Q: The target is the mRNA interferase HicA: MSIDYSKLRSLTARRLISALTQDGFKLEREKGSHRQYIHPEKGRVTISFHHPSDTFPPKTLKSIIQDAAWTEQDLKRLGLLK

The starting binder is: GFSKEAIAELAEEFQKLMKEARQLNQEKGEEFDKASEEEQDRVEREWLEERDRRWDQFKARFGEMYDKYSDGGELDEEEFLAKLDELINQ

Here is the predicted structure of the unmutated complex.
Amino acid sequence: MSIDYSKLRSLTARRLISALTQDGFKLEREKGSHRQYIHPEKGRVTISFHHPSDTFPPKTLKSIIQDAAWTEQDLKRLGLLK
Amino acid sequence: GFSKEAIAELAEEFQKLMKEARQLNQEKGEEFDKASEEEQDRVEREWLEERDRRWDQFKARFGEMYDKYSDGGELDEEEFLAKLDELINQ
């Protein structure tokens, strides 16, 4: 795997949202536990959680990262990976 | 009415929910790691369904409080407990 997901399994919704905001995504819609973030060039990311400390199953986390168009270098820049 | 013991029970139940969520993540993470590729989608689906079910159960026990907070945006544990205190103490 090109990204070491073993270091990412502890990522919380709080950390992911902070990284989305830092990377220029804006909250566009919120319904129930679902939040849609929009970036003018990268598109749309949906993240679903009930509490900021929630973490995500591995394939769900991978999908969020792919929708955000984040590479390993982006993850390091955004503080999600050392 | 709402007593200091009732407030403490609500806070304790919230902490228990968070502890049980961490246990669920550990158990489902192990199940995911042992599962075949064909079964991993099912394991993740069941994992998220159980997480959501436990949250719905907690919300049902504490009435409208969660609904009020979820309408307004993000909620962290300290803000949730502070709002709970406001509603109970009037």

A: All structures and binding effects here are model predictions, so experiments might show something different.

Q: The first step is F14E/Q40M/D76P. Binder F14 rests on target H51, Q40 on target K59, and D76 has no steady contact. Does the binder become less sticky?

A: Yes, it is predicted to be far less sticky. The pose shifts, although E14 hydrogen-bonds to H51 and M40 still meets K59. Losing the aromatic ring may matter, but the three mutations cannot be separated.

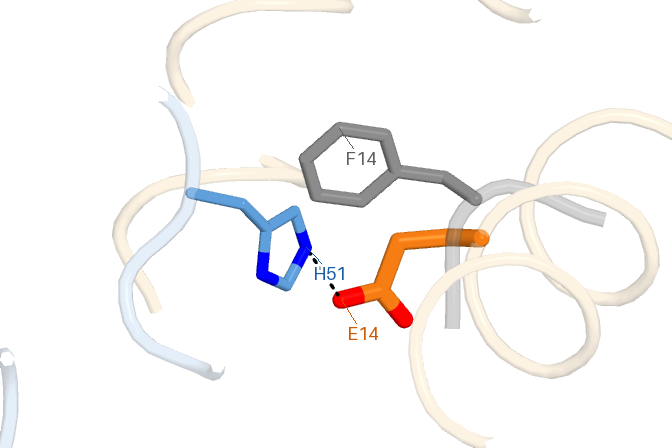
F14E by target H51, with the old binder laid onto the new pose, the old side chain gray, the new one orange and the target blue. Here and below, any dashes link polar atoms that lie close in one sampled model; the description keeps to bonds found in a majority of the models.

Q: In F14Y/R51D/L75H, F14 again starts against target H51, binder R51 hydrogen-bonds to the backbone of target S48, and L75 has no stable partner. Gain, loss or no change?

A: A large predicted loss, with no reliable binding pose. Reversing the charge at binder position 51, near target D54, is one possible cause.

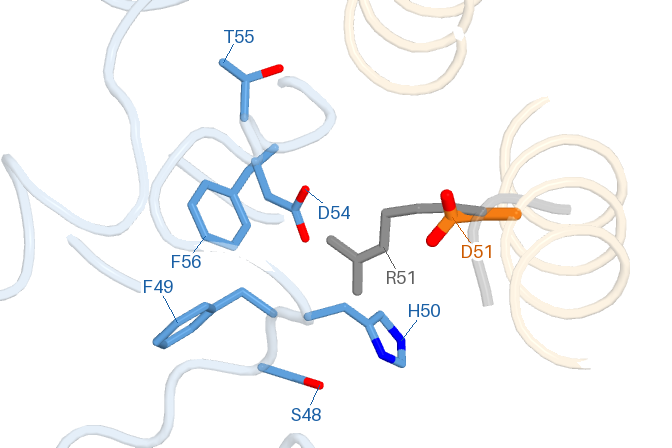
R51D laid onto the earlier pose, near target S48, H50 and D54.

Q: Is F14R alone likely to hurt, replacing that ring against target H51?

A: Yes, it likely hurts. The pose shifts and R14 only grazes target H51 and S53. A flexible, charged chain probably covers the histidine less well than phenylalanine does.

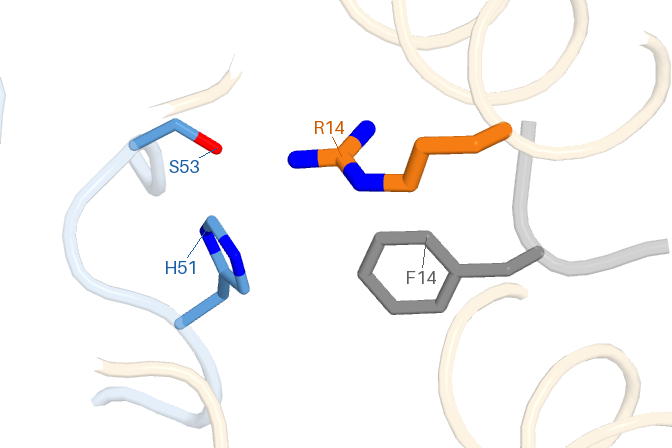
F14R with target H51 and S53.

Q: Binder L48 sits against target P57. Does L48D make the binder less sticky?

A: Yes, far less in the prediction, which finds no convincing pose. Burying a carboxylate against proline's nonpolar ring is probably costly.

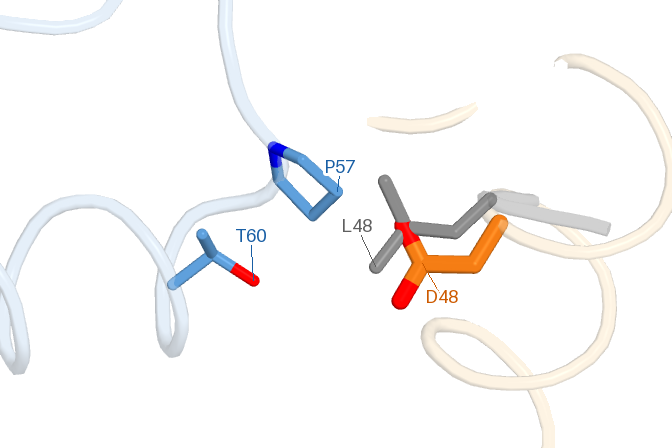
L48D with target P57 and T60.

Q: Next is E44S/L48F/Y66F. Binder E44 lies against target P57, P58 and K59, hydrogen-bonding to T60 and the backbone of K59 and T60. L48 touches P57, and Y66 has no steady contact. Gain or loss?

A: A large computed loss, without a dependable pose. Serine may be too short for those bonds, though the other mutations could contribute.

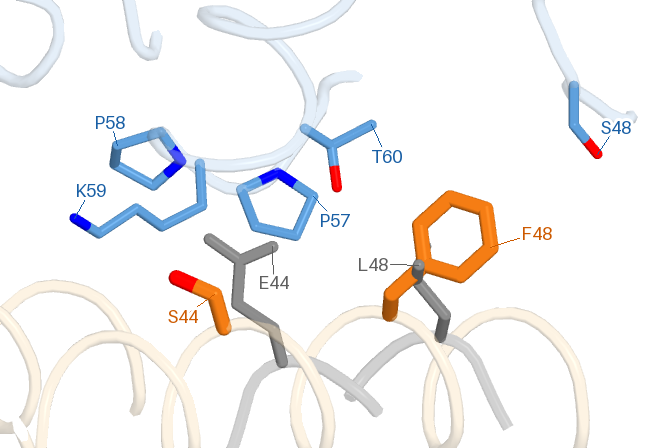
E44S and L48F with target P57, P58, K59 and T60.

Q: Would E44Q alone, at the center of those hydrogen bonds, hurt the interaction?

A: Yes, it is expected to hurt badly. Q44 keeps the other contacts but loses target P58 and the bond to the T60 backbone. A carboxylate accepts hydrogen bonds through both oxygens, which probably suits these backbone NH groups at a helix start better than an amide does.

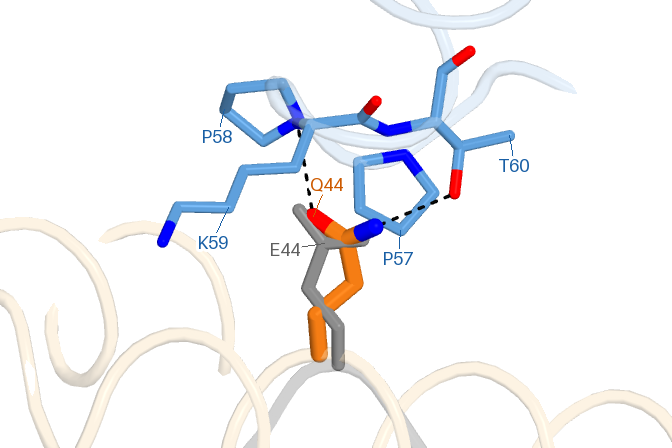
E44Q with target P57 through T60.

Q: Binder E74 is in a loop, with no lasting target contact. Is the E74L variant less sticky?

A: No, it is predicted to be stickier and becomes the incumbent. The L74 backbone hydrogen-bonds to target R14, the binder's L75 backbone bonds to target H51, and binder R51 forms a salt bridge with target D54. Leucine may help by repositioning the loop, since its own bond uses the backbone.

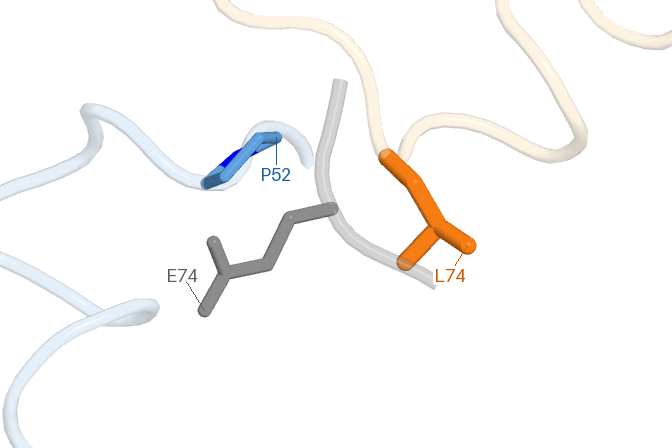
E74L near target P52, with the old binder laid onto the new pose.

Q: In the incumbent, binder N25 only brushes target T55. Gain, loss or no change from N25D?

A: A predicted gain, so it joins E74L. D25 still hardly meets T55, but the pose shifts. Binder R51 trades target S48 and D54 for the T55 backbone, L75 loses its bond, and the backbones of binder L87 and Q90 reach target H51 and R14. The benefit may be indirect.

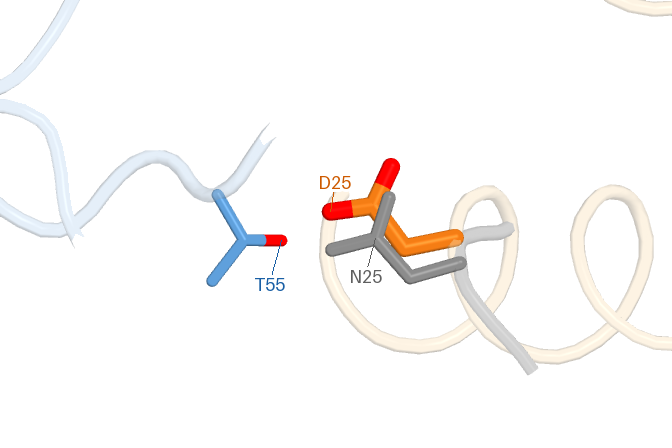
N25D with target T55.

Q: A6E/S36P/E49R changes three binder residues with no steady target contact. Is it likely to hurt?

A: No, it should actually help, and all three are carried forward. None gains a steady contact. Binder L74 regains its backbone bond to target R14, while Q40, L87 and Q90 lose their contacts. These changes don't explain the gain, and no single mutation can be credited.

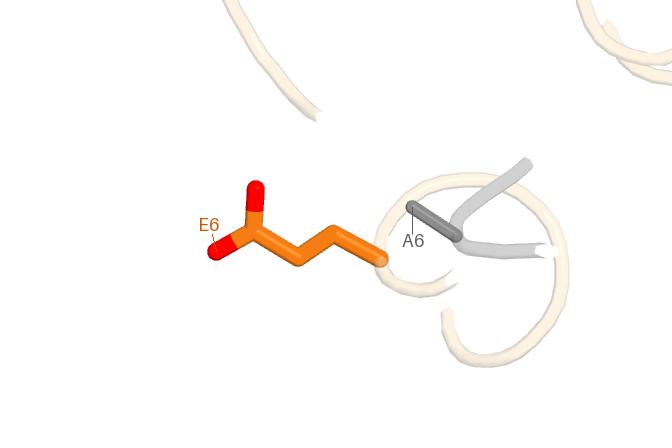
A6E, with no target residue close enough to be drawn.

Q: Binder D25 still just grazes target T55. Does D25E make the binder less sticky?

A: Yes, less sticky by prediction, even though E25 packs against T55 and hydrogen-bonds to it. Binder R51 leaves the T55 backbone and returns to target S48 and D54. The longer side chain may disturb a better arrangement.

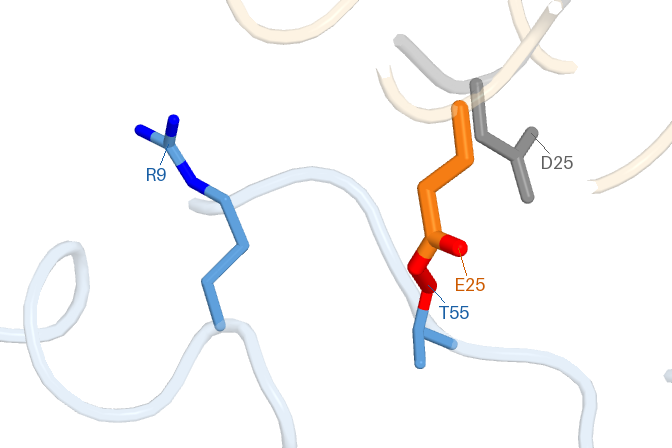
D25E with target R9 and T55.

Q: Binder W47 covers target P57 and P58. Gain or loss from W47F?

A: A large modelled loss. F47 reaches only P57, and binder R51 comes off target H50. Tryptophan's broader ring system is probably needed to span both prolines.

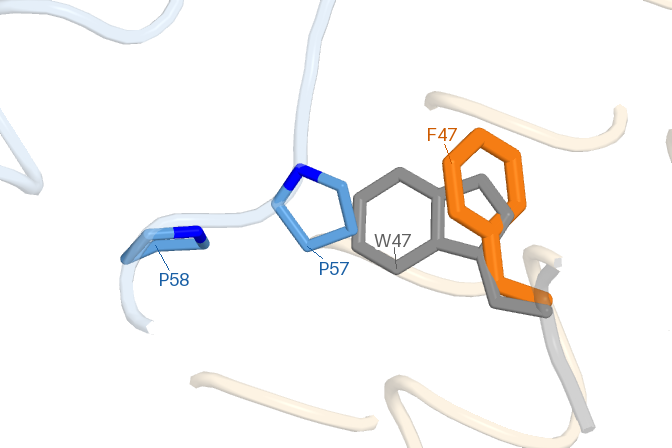
W47F with target P57 and P58.

Q: In this incumbent, binder E44 touches target P57 and K59 and keeps its original hydrogen bonds. Is E44Q likely to hurt here?

A: Yes, it likely hurts a great deal. The bond to the target's T60 backbone disappears again, and new contacts elsewhere, including a salt bridge from binder E79 to target R14, apparently cannot compensate.

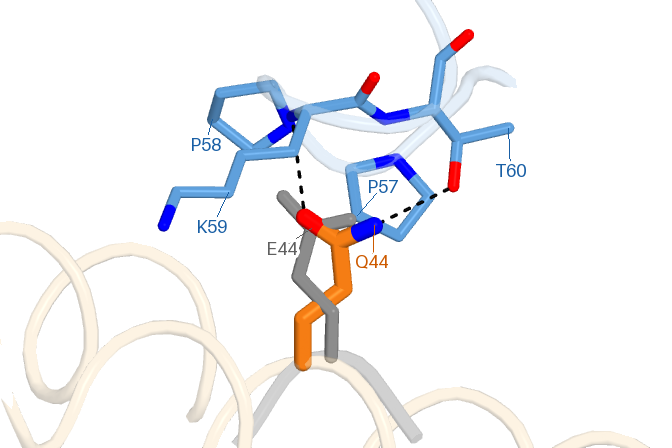
E44Q in the incumbent, with target P57 through T60.

Q: Does E44K, replacing that same partner of target K59 and T60, make the binder less sticky?

A: Yes, far less by prediction, with no trustworthy pose. Lysine cannot accept those hydrogen bonds, and its charge may repel K59.

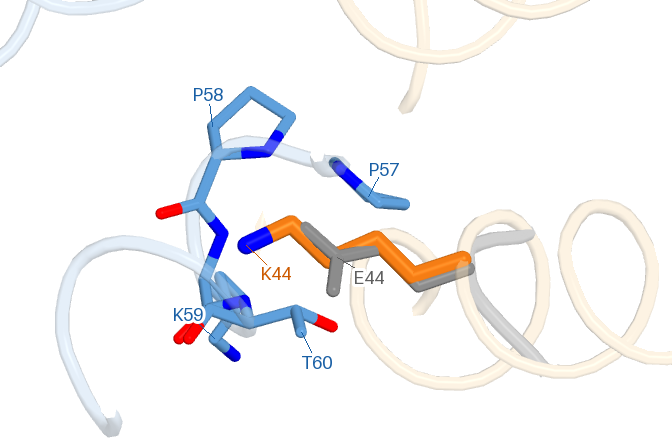
E44K laid onto the earlier pose, with target P57 through T60.

Q: In D25Y/F32M/W55A, binder D25 skims target T55, F32 lies on target P58 and K59, and W55 on target H50 and H51. Gain, loss or no change?

A: A large predicted loss, and no credible pose emerges. Removing two aromatic rings plausibly strips away packing, though tyrosine's bulk could also interfere.

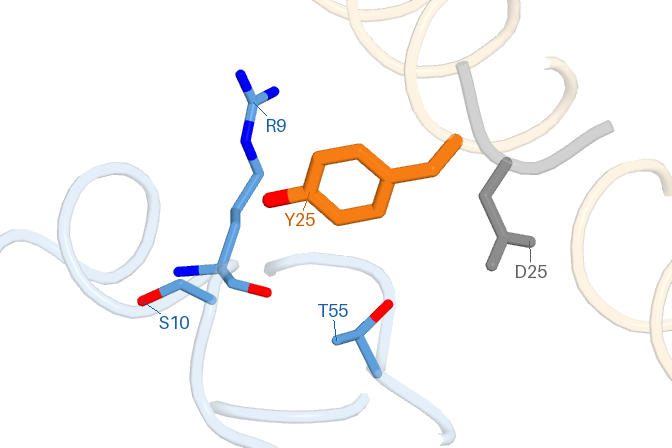
D25Y with target R9, S10 and T55.

Q: Would L48N/G73L/L75S hurt? Binder L48 rests on target P57, G73 grazes target P52, and L75 grazes target R14 and H51.

A: Yes, it is expected to hurt severely. N48 swaps P57 for a hydrogen bond to target T60. L73 packs against target I17, R35, F49 and P52 and bonds to R14 through its backbone, while S75 stays marginal. Losing nonpolar cover on P57 may outweigh the additions, consistent with L48D, but this step doesn't isolate it.

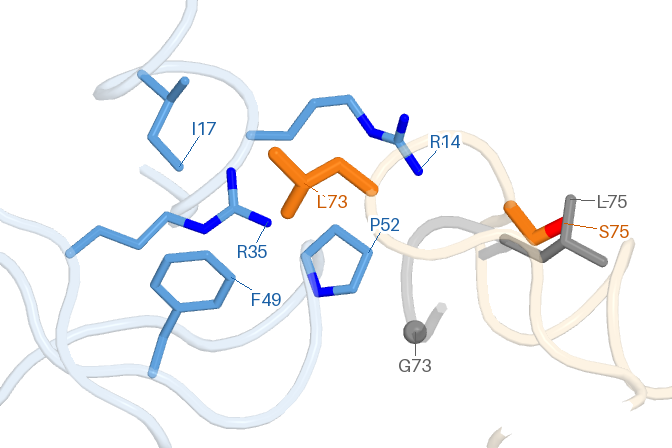
G73L and L75S near target R14, I17, R35, F49 and P52, with the old binder laid onto the new pose.

Q: In F32L/E44A/E77T, binder F32 covers target P58 and K59, E44 bonds to target K59 and T60, and E77 lightly touches target H51. Is the variant less sticky?

A: Yes, it is computed to be far less sticky. T77 hydrogen-bonds to H51, but A44 keeps only target P57, L32 scarcely reaches P58, and binder W47 loses P58. Given E44Q and E44K, the missing carboxylate is a likely contributor.

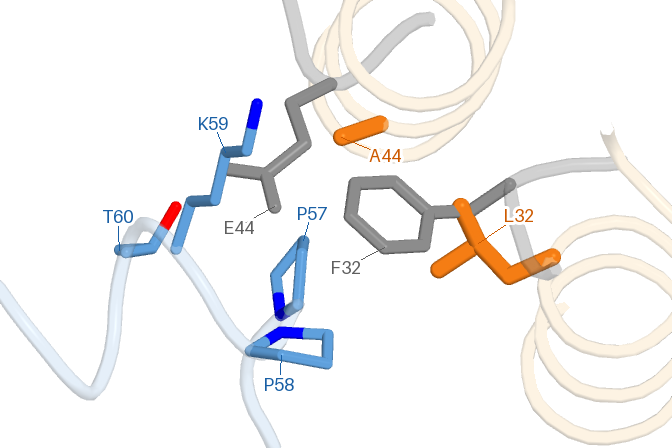
E44A and F32L with target P57 through T60.

Q: Binder L75 makes only glancing contact with target R14 and H51. Gain, loss or no change from L75Q?

A: Essentially no predicted change, so the incumbent stays. Q75 bonds to H51 through its backbone, suggesting that this side chain matters little.

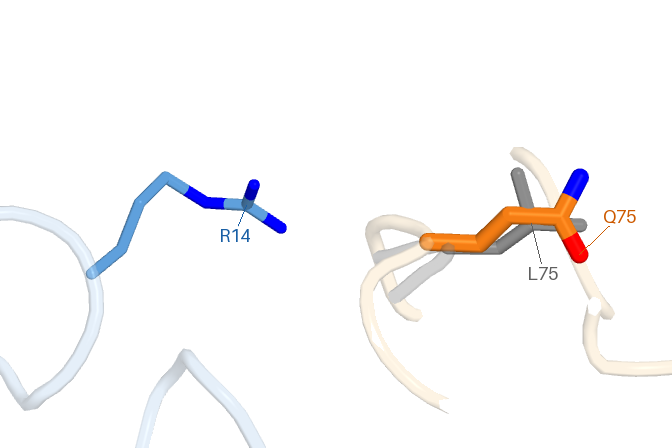
L75Q with target R14.

Q: Which design comes out best?

A: It carries A6E/N25D/S36P/E49R/E74L and is predicted to bind far better than the start, with a confidently modelled interface.

Its sequence is: GFSKEEIAELAEEFQKLMKEARQLDQEKGEEFDKAPEEEQDRVEREWLRERDRRWDQFKARFGEMYDKYSDGGLLDEEEFLAKLDELINQ

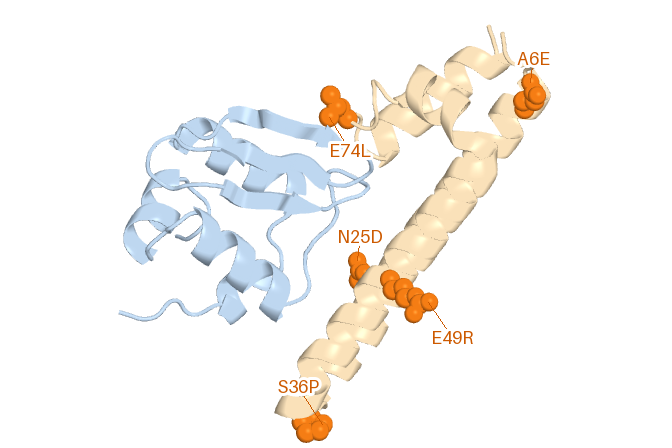
The final complex, with the target pale blue, the binder pale orange and the side chains that differ from the start as orange spheres.

Q: What does this target want from a binder?

A: The predictions favor close complementarity to target P57 through T60: glutamate at binder position 44 to accept hydrogen bonds, tryptophan at 47 across both prolines, and nonpolar leucine at 48 against P57. They also favor phenylalanine at 14 against target H51.

Other contacts in the final model have less direct support. Binder F32 covers target P58 and K59, while D33 and D41 pair with target R9 and K59. Binder M18, R51, D52 and W55 surround target H50 and H51. At the edges, the predictions prefer a short aspartate at binder position 25 and leucine at 74.

They argue against neutralizing or reversing binder E44, shrinking W47, putting charge at 14 or 48, and assuming that extra peripheral contacts can replace the central ones.